# Shaping a helical minibinder against a Myxococcus SseB domain protein

A lone tryptophan, set in a loop, was the only aromatic residue in the site considered here. The rest of the site mixed aliphatic, polar and charged side chains across helices and loops. The target was an SseB protein N-terminal domain-containing protein from Myxococcus, possibly a single domain of it, and the design was an 89-residue minibinder.

Target sequence: MSGDAPKKEAAETIVDRLKRVESVLPPEGQAYHVLEAQNDAGERAGLWMTGPKGGIPVFQSREAATEALRFVPSPQALGYDAAAVRWAVHSLSSDEFRNLFLNPGLTLFVVHSMNDSGIEAQPL

Starting binder: MSEEKIDKLIEEFFEYLKENGMTREEANAENYAIRFLVKGMKELGLETAVEIYAELIGGAEEEFGSPKIVTKKEFRKYLKKVLKEILLR

Computed backbone of the complex, before any changes:
């Protein structure tokens, strides 16, 4: 389920997001990483792991994202399309990051820790 | 700006969609519009890209109704109309 329905209390407009998108990009040579659904053949499904309030977890390293796979429910358990078989780590290009960040119905959360006790994250 | 350049922009946009994982035949028109904004910022400049985006969003309900689910073919036609209105005025 990528992207939740818009909420009345939406935090930012597209104009607000445009004003700061360049300042929240990862430093040159780095990327944020996300959990993206794949189909049975291992092809990208174009569906990002998204929480019920439109929060998309992003990770500062592939290692952190890979470890998070151990704690997240399967795409099917979260109600995604049957073609979405598993999560895989995907490193976002700058354009992909902009596409996600500029969507006002979504909030990207940088995950600092994820374990059995909970999740430590902050919004971008 | 010319109509040939607009046709080229549109072709490049749909290649961009494929390269960026948007493979579904139908989507909400606003999803196409956001993706055009991102590509257009680099090629047309921020002010022009935002103007096109605002027109795409503002006219989508009248063009497609509600819900605004459209095919790539339908969005291509709409995008060309908007680009001609803004870039050839």
């Amino acid at each position: 389920m990528s992207g939740d329905a818009p909420k009345k209390e939406a935090a930012e407009t597209i104009v607000d997001r445009l004003k700061r998108v360049e300042s929240v990009l990862p430093p040159e040579g780095q990327a944020y990483h996300v959990l993206e659904a794949q189909n049975d053949a291992g092809e990208r499904a174009g569906l990002w792991m998204t929480g019920p309030k439109g929060g998309i977890p992003v990770f500062q390293s592939r290692e952190a994202a890979t470890e998070a796979l151990r704690f997240v429910p399967s795409p099917q358990a979260l109600g995604y399309d049957a073609a979405a078989v598993r999560w895989a780590v995907h490193s976002l290009s700058s354009d992909e990051f902009r596409n996600l960040f500029l969507n006002p119905g979504l909030t990207l959360f940088v995950v600092h820790s994820m374990n059995d006790s909970g999740i430590e994250a902050q919004p971008l | 700006m010319s109509e040939e350049k607009i046709d080229k922009l549109i072709e490049e946009f749909f290649e961009y969609l494929k390269e960026n994982g948007m493979t579904r035949e139908e989507a909400n028109a606003e999803n196409y519009a956001i993706r055009f904004l991102v590509k257009g910022m680099k090629e047309l400049g921020l002010e022009t890209a935002v103007e096109i985006y605002a027109e795409l969003i503002g006219g989508a309900e009248e063009e497609f109704g509600s819900p605004k689910i459209v095919t790539k073919k339908e969005f291509r036609k709409y995008l060309k109309k908007v680009l001609k209105e803004i870039l050839l005025r």

All structures and binding effects described here were computed, not measured. Each trial made one mutation in the parent, meaning the best design up to that point. The starting binder could not be placed reliably on the target, so its contacts were unknown.

## Trial 1: Position 37

Tryptophan in place of Leu37, in the binder's second helix, was predicted to weaken binding. The variant had no reliable placement either. The bulky indole may have been hard to accommodate, but no contacts were available to support that reading.

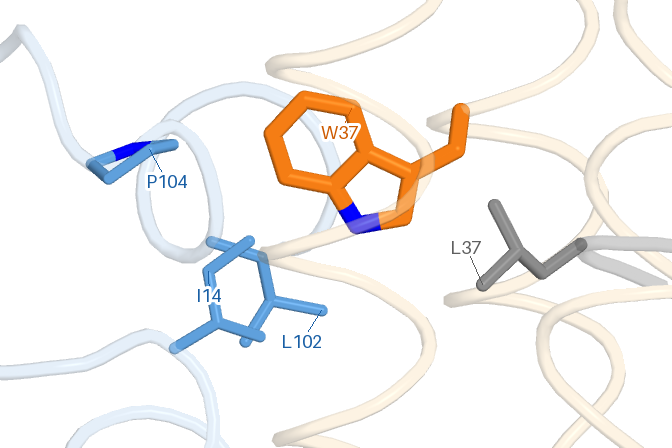
Tryptophan (orange) in place of Leu37 (gray), with target Ile14, Leu102 and Pro104 in blue and the parent overlaid on the variant's pose. Each close-up shows one of several predicted models, with close polar atoms joined by dashes; the text counts only contacts that most of the models share.

## Trial 2: Position 53

With the parent as the baseline, isoleucine in place of Tyr53, in the third helix, lowered predicted affinity. The binding geometry stayed uncertain. Trading a broad ring for a β-branched side chain may have cost packing surface.

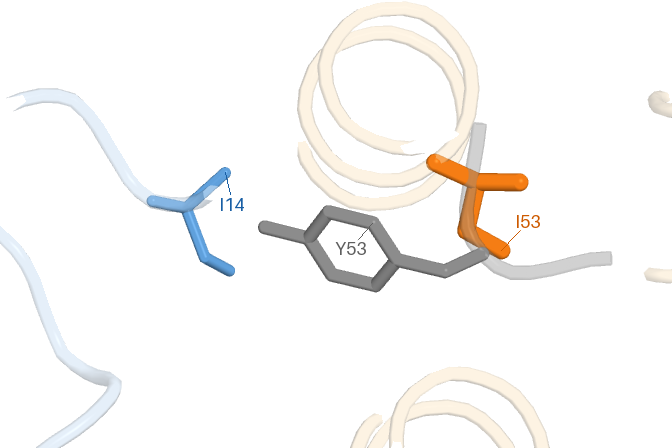
Isoleucine in place of Tyr53, near target Ile14.

## Trial 3: Position 16

Phenylalanine in place of Tyr16, in the first helix, was a probable wash in the predictions. Removing the hydroxyl left the binder's placement unresolved, and the parent was kept.

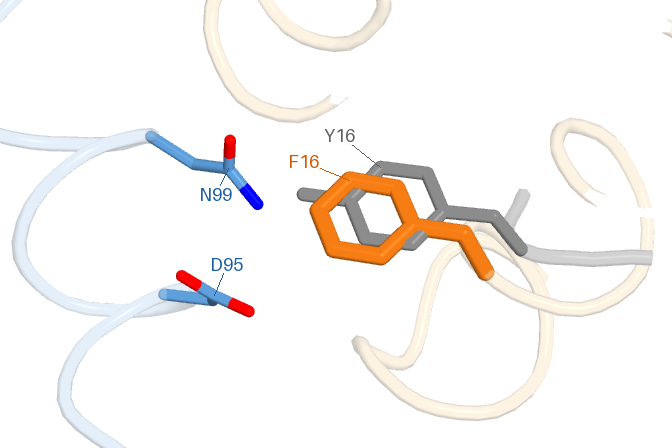
Phenylalanine in place of Tyr16, near target Asp95 and Asn99.

## Trial 4: Position 46

The binder bearing phenylalanine in place of Leu46, in the third helix, was modelled to stick about as well as the parent. The larger hydrophobic side chain brought no dependable contacts and was not retained.

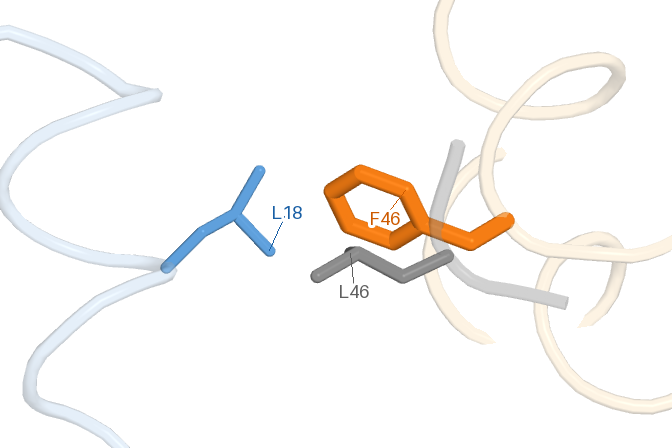
Phenylalanine in place of Leu46, beside target Leu18.

## Trial 5: Position 34

For glutamate in place of Ile34, in the second helix, computed binding was lower. No trustworthy complex emerged, although a charge at a position suited to nonpolar packing was a plausible cause.

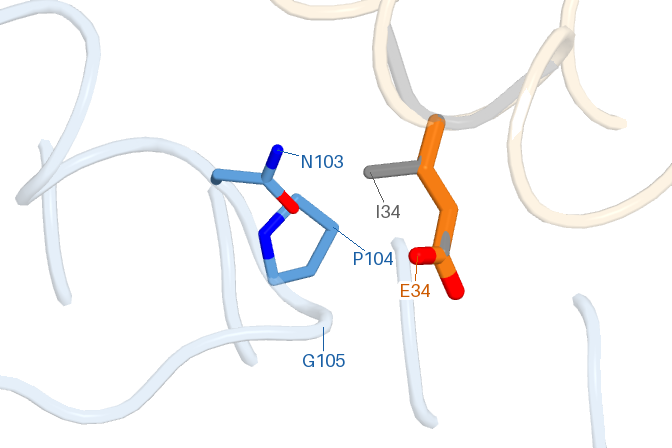
Glutamate in place of Ile34, near target Asn103, Pro104 and Gly105, with the parent overlaid on the variant's pose.

## Trial 6: Position 37

Binding was computed for phenylalanine in place of Leu37, which neither helped nor hurt appreciably. From the second helix, the new ring rested against target Ile14. This was a reasonable hydrophobic pairing, but it gave no clear advantage, and leucine stayed.

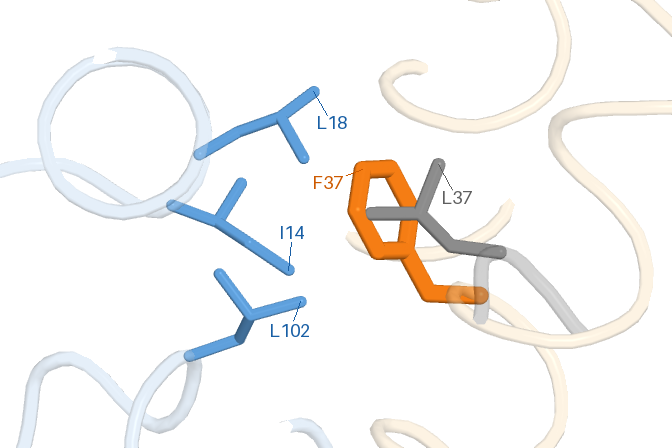
Phenylalanine in place of Leu37, with target Ile14, Leu18 and Leu102.

## Trial 7: Position 38

Histidine in place of Val38, in the second helix, was predicted to leave binding roughly as it was. With the complex still undefined, this said little about whether a polar ring suited the position. Valine remained.

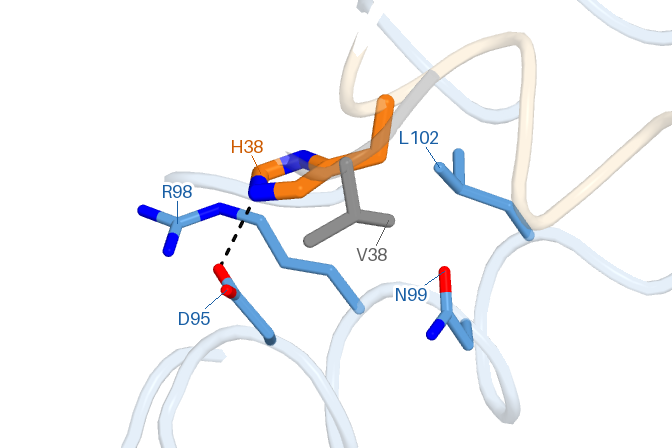
Histidine in place of Val38, with target Asp95, Arg98, Asn99 and Leu102.

## Trial 8: Position 37

Relative to the parent, tyrosine in place of Leu37 lowered modelled affinity, and no contacts could be assigned. Leucine and phenylalanine had both fared better than tyrosine and tryptophan, suggesting that this position preferred a wholly nonpolar side chain of limited size.

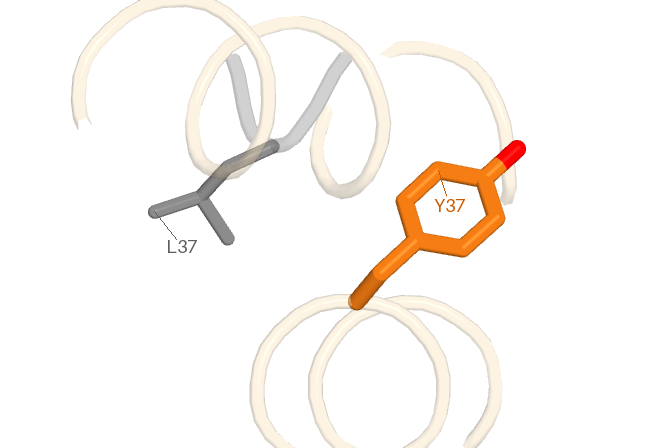
Tyrosine in place of Leu37, with the parent overlaid on the variant's pose and no target residue close enough to draw.

## Trial 9: Position 58

Alanine in place of Gly58, in the third helix, was a probable improvement in the predictions. The binder could now be placed on the target, yet Ala58 made no consistent contact that explained the gain. Alanine favors helices much more than glycine does, so it may have steadied the helix that presented other side chains. This design became the parent.

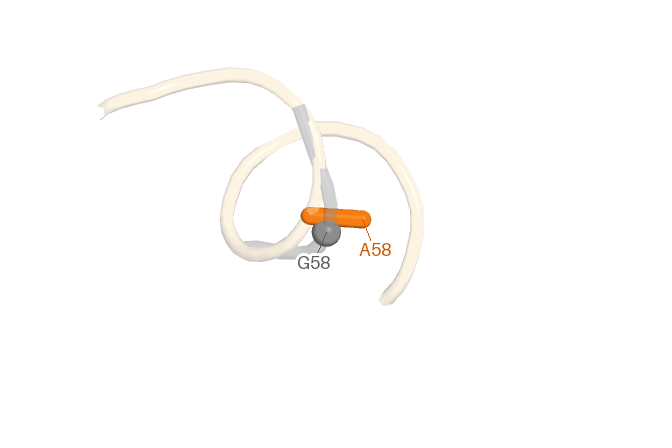
Alanine in place of Gly58, with no target residue close enough to draw.

## Trial 10: Position 20

Aspartate went in place of Asn20, a first-helix residue that grazed target Ser93, Asp95 and Glu96. The resulting binder was predicted to stick far worse than the parent. It lost its defined placement, probably because the new carboxylate was repelled by the two acidic target residues.

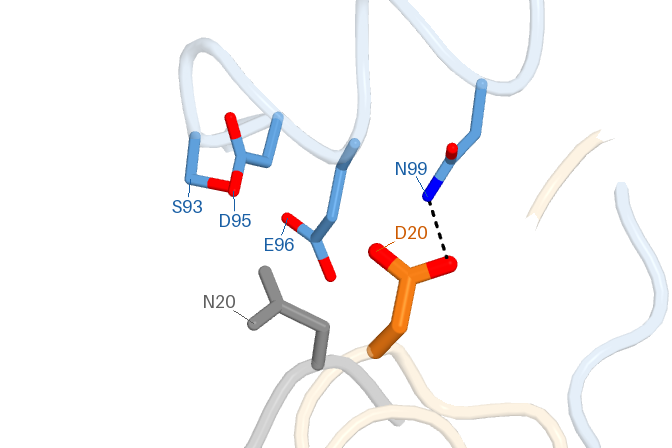
Aspartate in place of Asn20, with target Ser93, Asp95, Glu96 and Asn99.

## Trial 11: Position 42

Lys42, in the binder's second helix, formed a salt bridge with target Asp95 while lying near the like charge of target Arg98. For histidine in its place, computed binding was lower, and the geometry became uncertain. Short and mostly neutral, histidine likely gave up more in the salt bridge than it gained by easing repulsion.

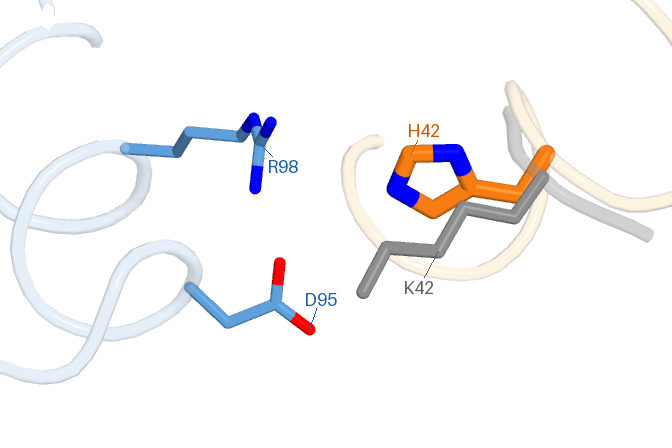
Histidine in place of Lys42, near target Asp95 and Arg98.

## Trial 12: Position 53

Binding was modelled for phenylalanine in place of Tyr53, whose ring lay against target Ile14. The mutation hurt predicted binding badly and left no reliable complex. Phenylalanine could in principle make the same contact, so that packing did not explain the loss. Both replacements tried here lacked the hydroxyl, hinting that it mattered.

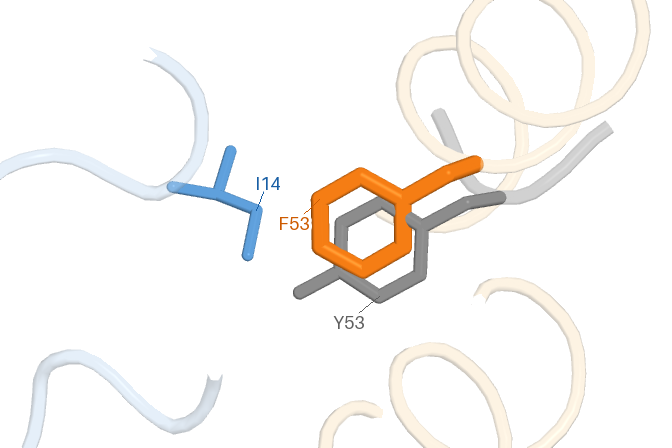
Phenylalanine in place of Tyr53, beside target Ile14.

## Trial 13: Position 38

The binder's Val38 nestled against target Asp95, Arg98 and Asn99. Leucine in its place was predicted to weaken binding greatly, and the binder no longer settled convincingly. The fit against this target helix may have required a compact side chain. Histidine had been tolerated here, but in a parent with no defined fit to lose.

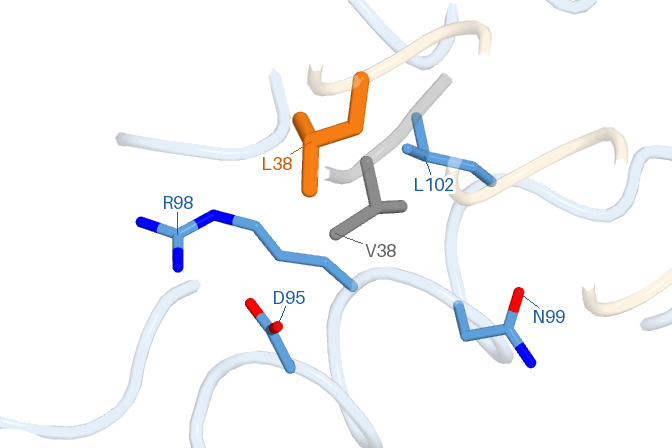
Leucine in place of Val38, with target Asp95, Arg98, Asn99 and Leu102.

## Trial 14: Position 50

Val50, in the binder's third helix, made only glancing contact with target Leu18. Against the parent baseline, glutamate in its place sharply lowered predicted affinity. No dependable arrangement remained, perhaps because burying a carboxylate against a hydrophobic target helix was too costly.

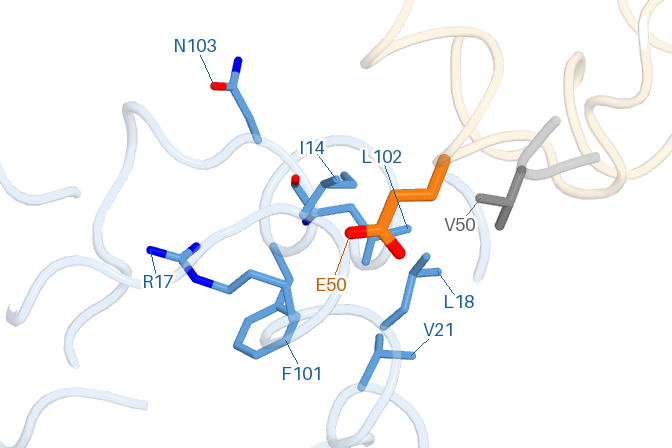
Glutamate in place of Val50, overlaid on the parent's pose, with target residues including Ile14, Arg17, Leu18 and Leu102.

## Trial 15: Position 35

Tyrosine went in place of Arg35, a second-helix residue that leaned on target Asn99. The predictions marked this as a probable improvement, and a large one.

Tyr35 also lay against Asn99, and the changes in contacts came elsewhere. Binder Asn31 gained a hydrogen bond to target Asn103, binder Ile34 met target Leu102, and binder Val50 met target Ala11, while binder Leu46 drew back from target Leu18. Exchanging a flexible cation for a neutral ring may have let both helices seat more favorably. This design, carrying Ala58 and Tyr35, became the parent.

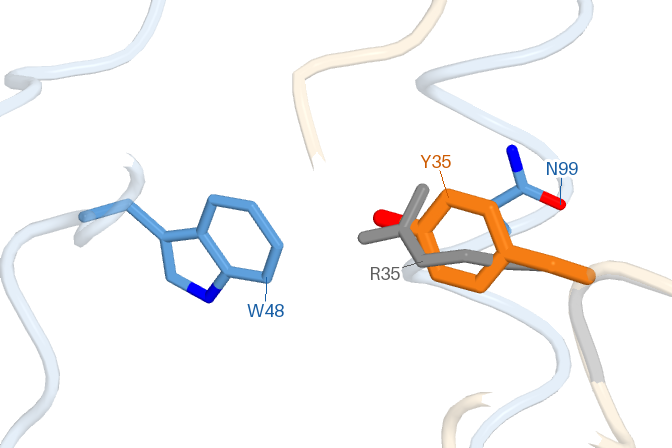
Tyrosine in place of Arg35, near target Trp48 and Asn99, with the preceding binder overlaid on the variant's pose.

## Trial 16: Position 46

Lysine went in place of Leu46, which now only brushed target Leu18. This binder was modelled to stick far worse than the parent. Lys46 still brushed Leu18, but binder Val50 lost its packing with target Ala11, and binder Ala54 lost target Lys7 and Ala11. Since phenylalanine had been tolerated earlier, the charge was the likely problem, apparently shifting the third helix along the hydrophobic surface.

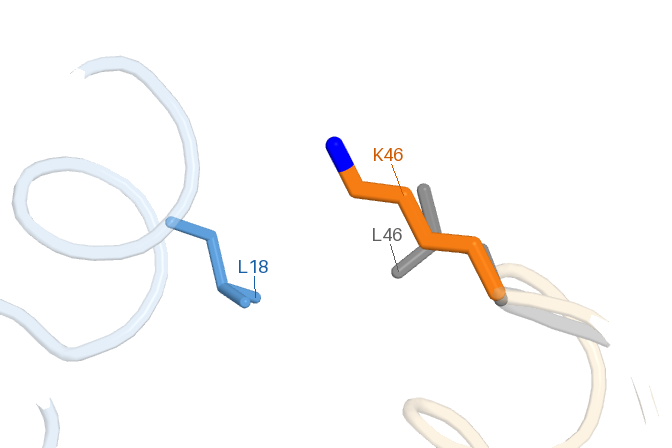
Lysine in place of Leu46, beside target Leu18.

## Trial 17: Position 55

Glu55, in the binder's third helix, formed a salt bridge with target Lys7. For leucine in its place, predicted binding was about steady. Leucine packed against Lys7 instead, so nonpolar contact may have offset the lost ion pair. The parent was kept.

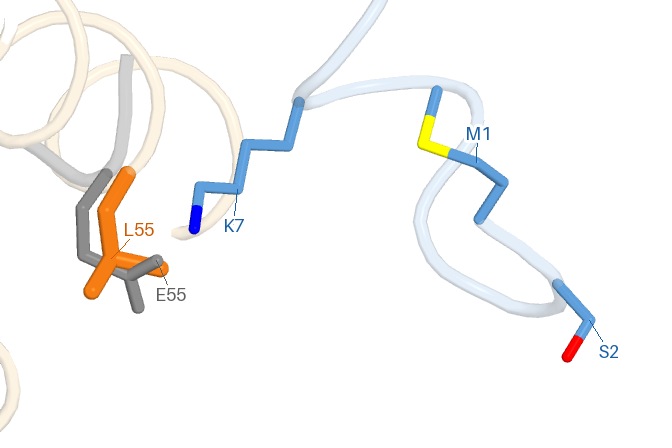
Leucine in place of Glu55, with target Met1, Ser2 and Lys7.

## Trial 18: Position 55

Binding was computed for histidine in place of Glu55, the salt-bridge partner of target Lys7, and the mutation neither helped nor hurt appreciably. Histidine hydrogen-bonded to Lys7 and lay against it. Lysine offers both a charged tip and a hydrocarbon stem, which may explain why such different partners served similarly. Glutamate stayed.

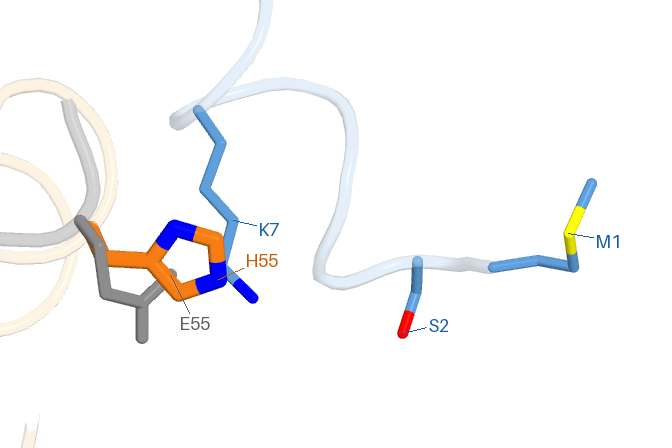
Histidine in place of Glu55, with target Met1, Ser2 and Lys7.

## What the target asked of a binder

The best design came from trial 15, with alanine in place of Gly58 and tyrosine in place of Arg35. Its predicted binding was far better than that of the start, and its interface was modelled with confidence.

Final binder: MSEEKIDKLIEEFFEYLKENGMTREEANAENYAIYFLVKGMKELGLETAVEIYAELIAGAEEEFGSPKIVTKKEFRKYLKKVLKEILLR

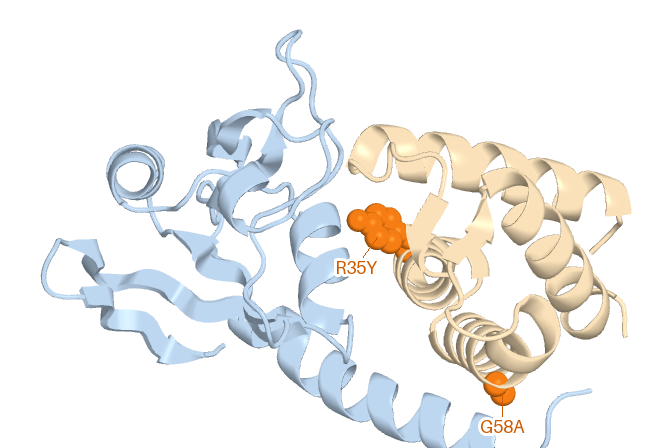
The final complex, with the target pale blue, the binder pale orange, and the mutated side chains Tyr35 and Ala58 as orange spheres.

The predictions favored a largely nonpolar face against the target helix running from Pro6 to Leu18. Binder Leu37 and Tyr53 covered target Ile14, Met41 met target Leu18, and Val50 touched target Ala11, Ile14 and Val15. Further along the binder, Ala54 lay against target Lys7 and Ala11, Ile57 against target Ala10, and Ala58 now against target Pro6 and Lys7.

Along target residues 95 to 103, they favored close packing with matched polar groups. The binder's Ile34, aromatic Tyr35 and compact Val38 supplied the packing. Its Tyr16 hydrogen-bonded to target Asp95 and Asn99, its Asn31 bonded to target Asn103, and its Lys42 paired with target Asp95. Binder Arg24 reached the target's loops, lying against Gly46 and Leu47 and forming a salt bridge with Asp81, though no trial tested its contribution.

Binder position 55 accepted varied chemistry. Elsewhere, the predictions favored keeping alanine at 58, tyrosine at 35 and 53, and lysine at 42. They disfavored an acid at 20, charges at the nonpolar positions 34, 46 and 50, tyrosine or tryptophan at 37, and leucine at 38.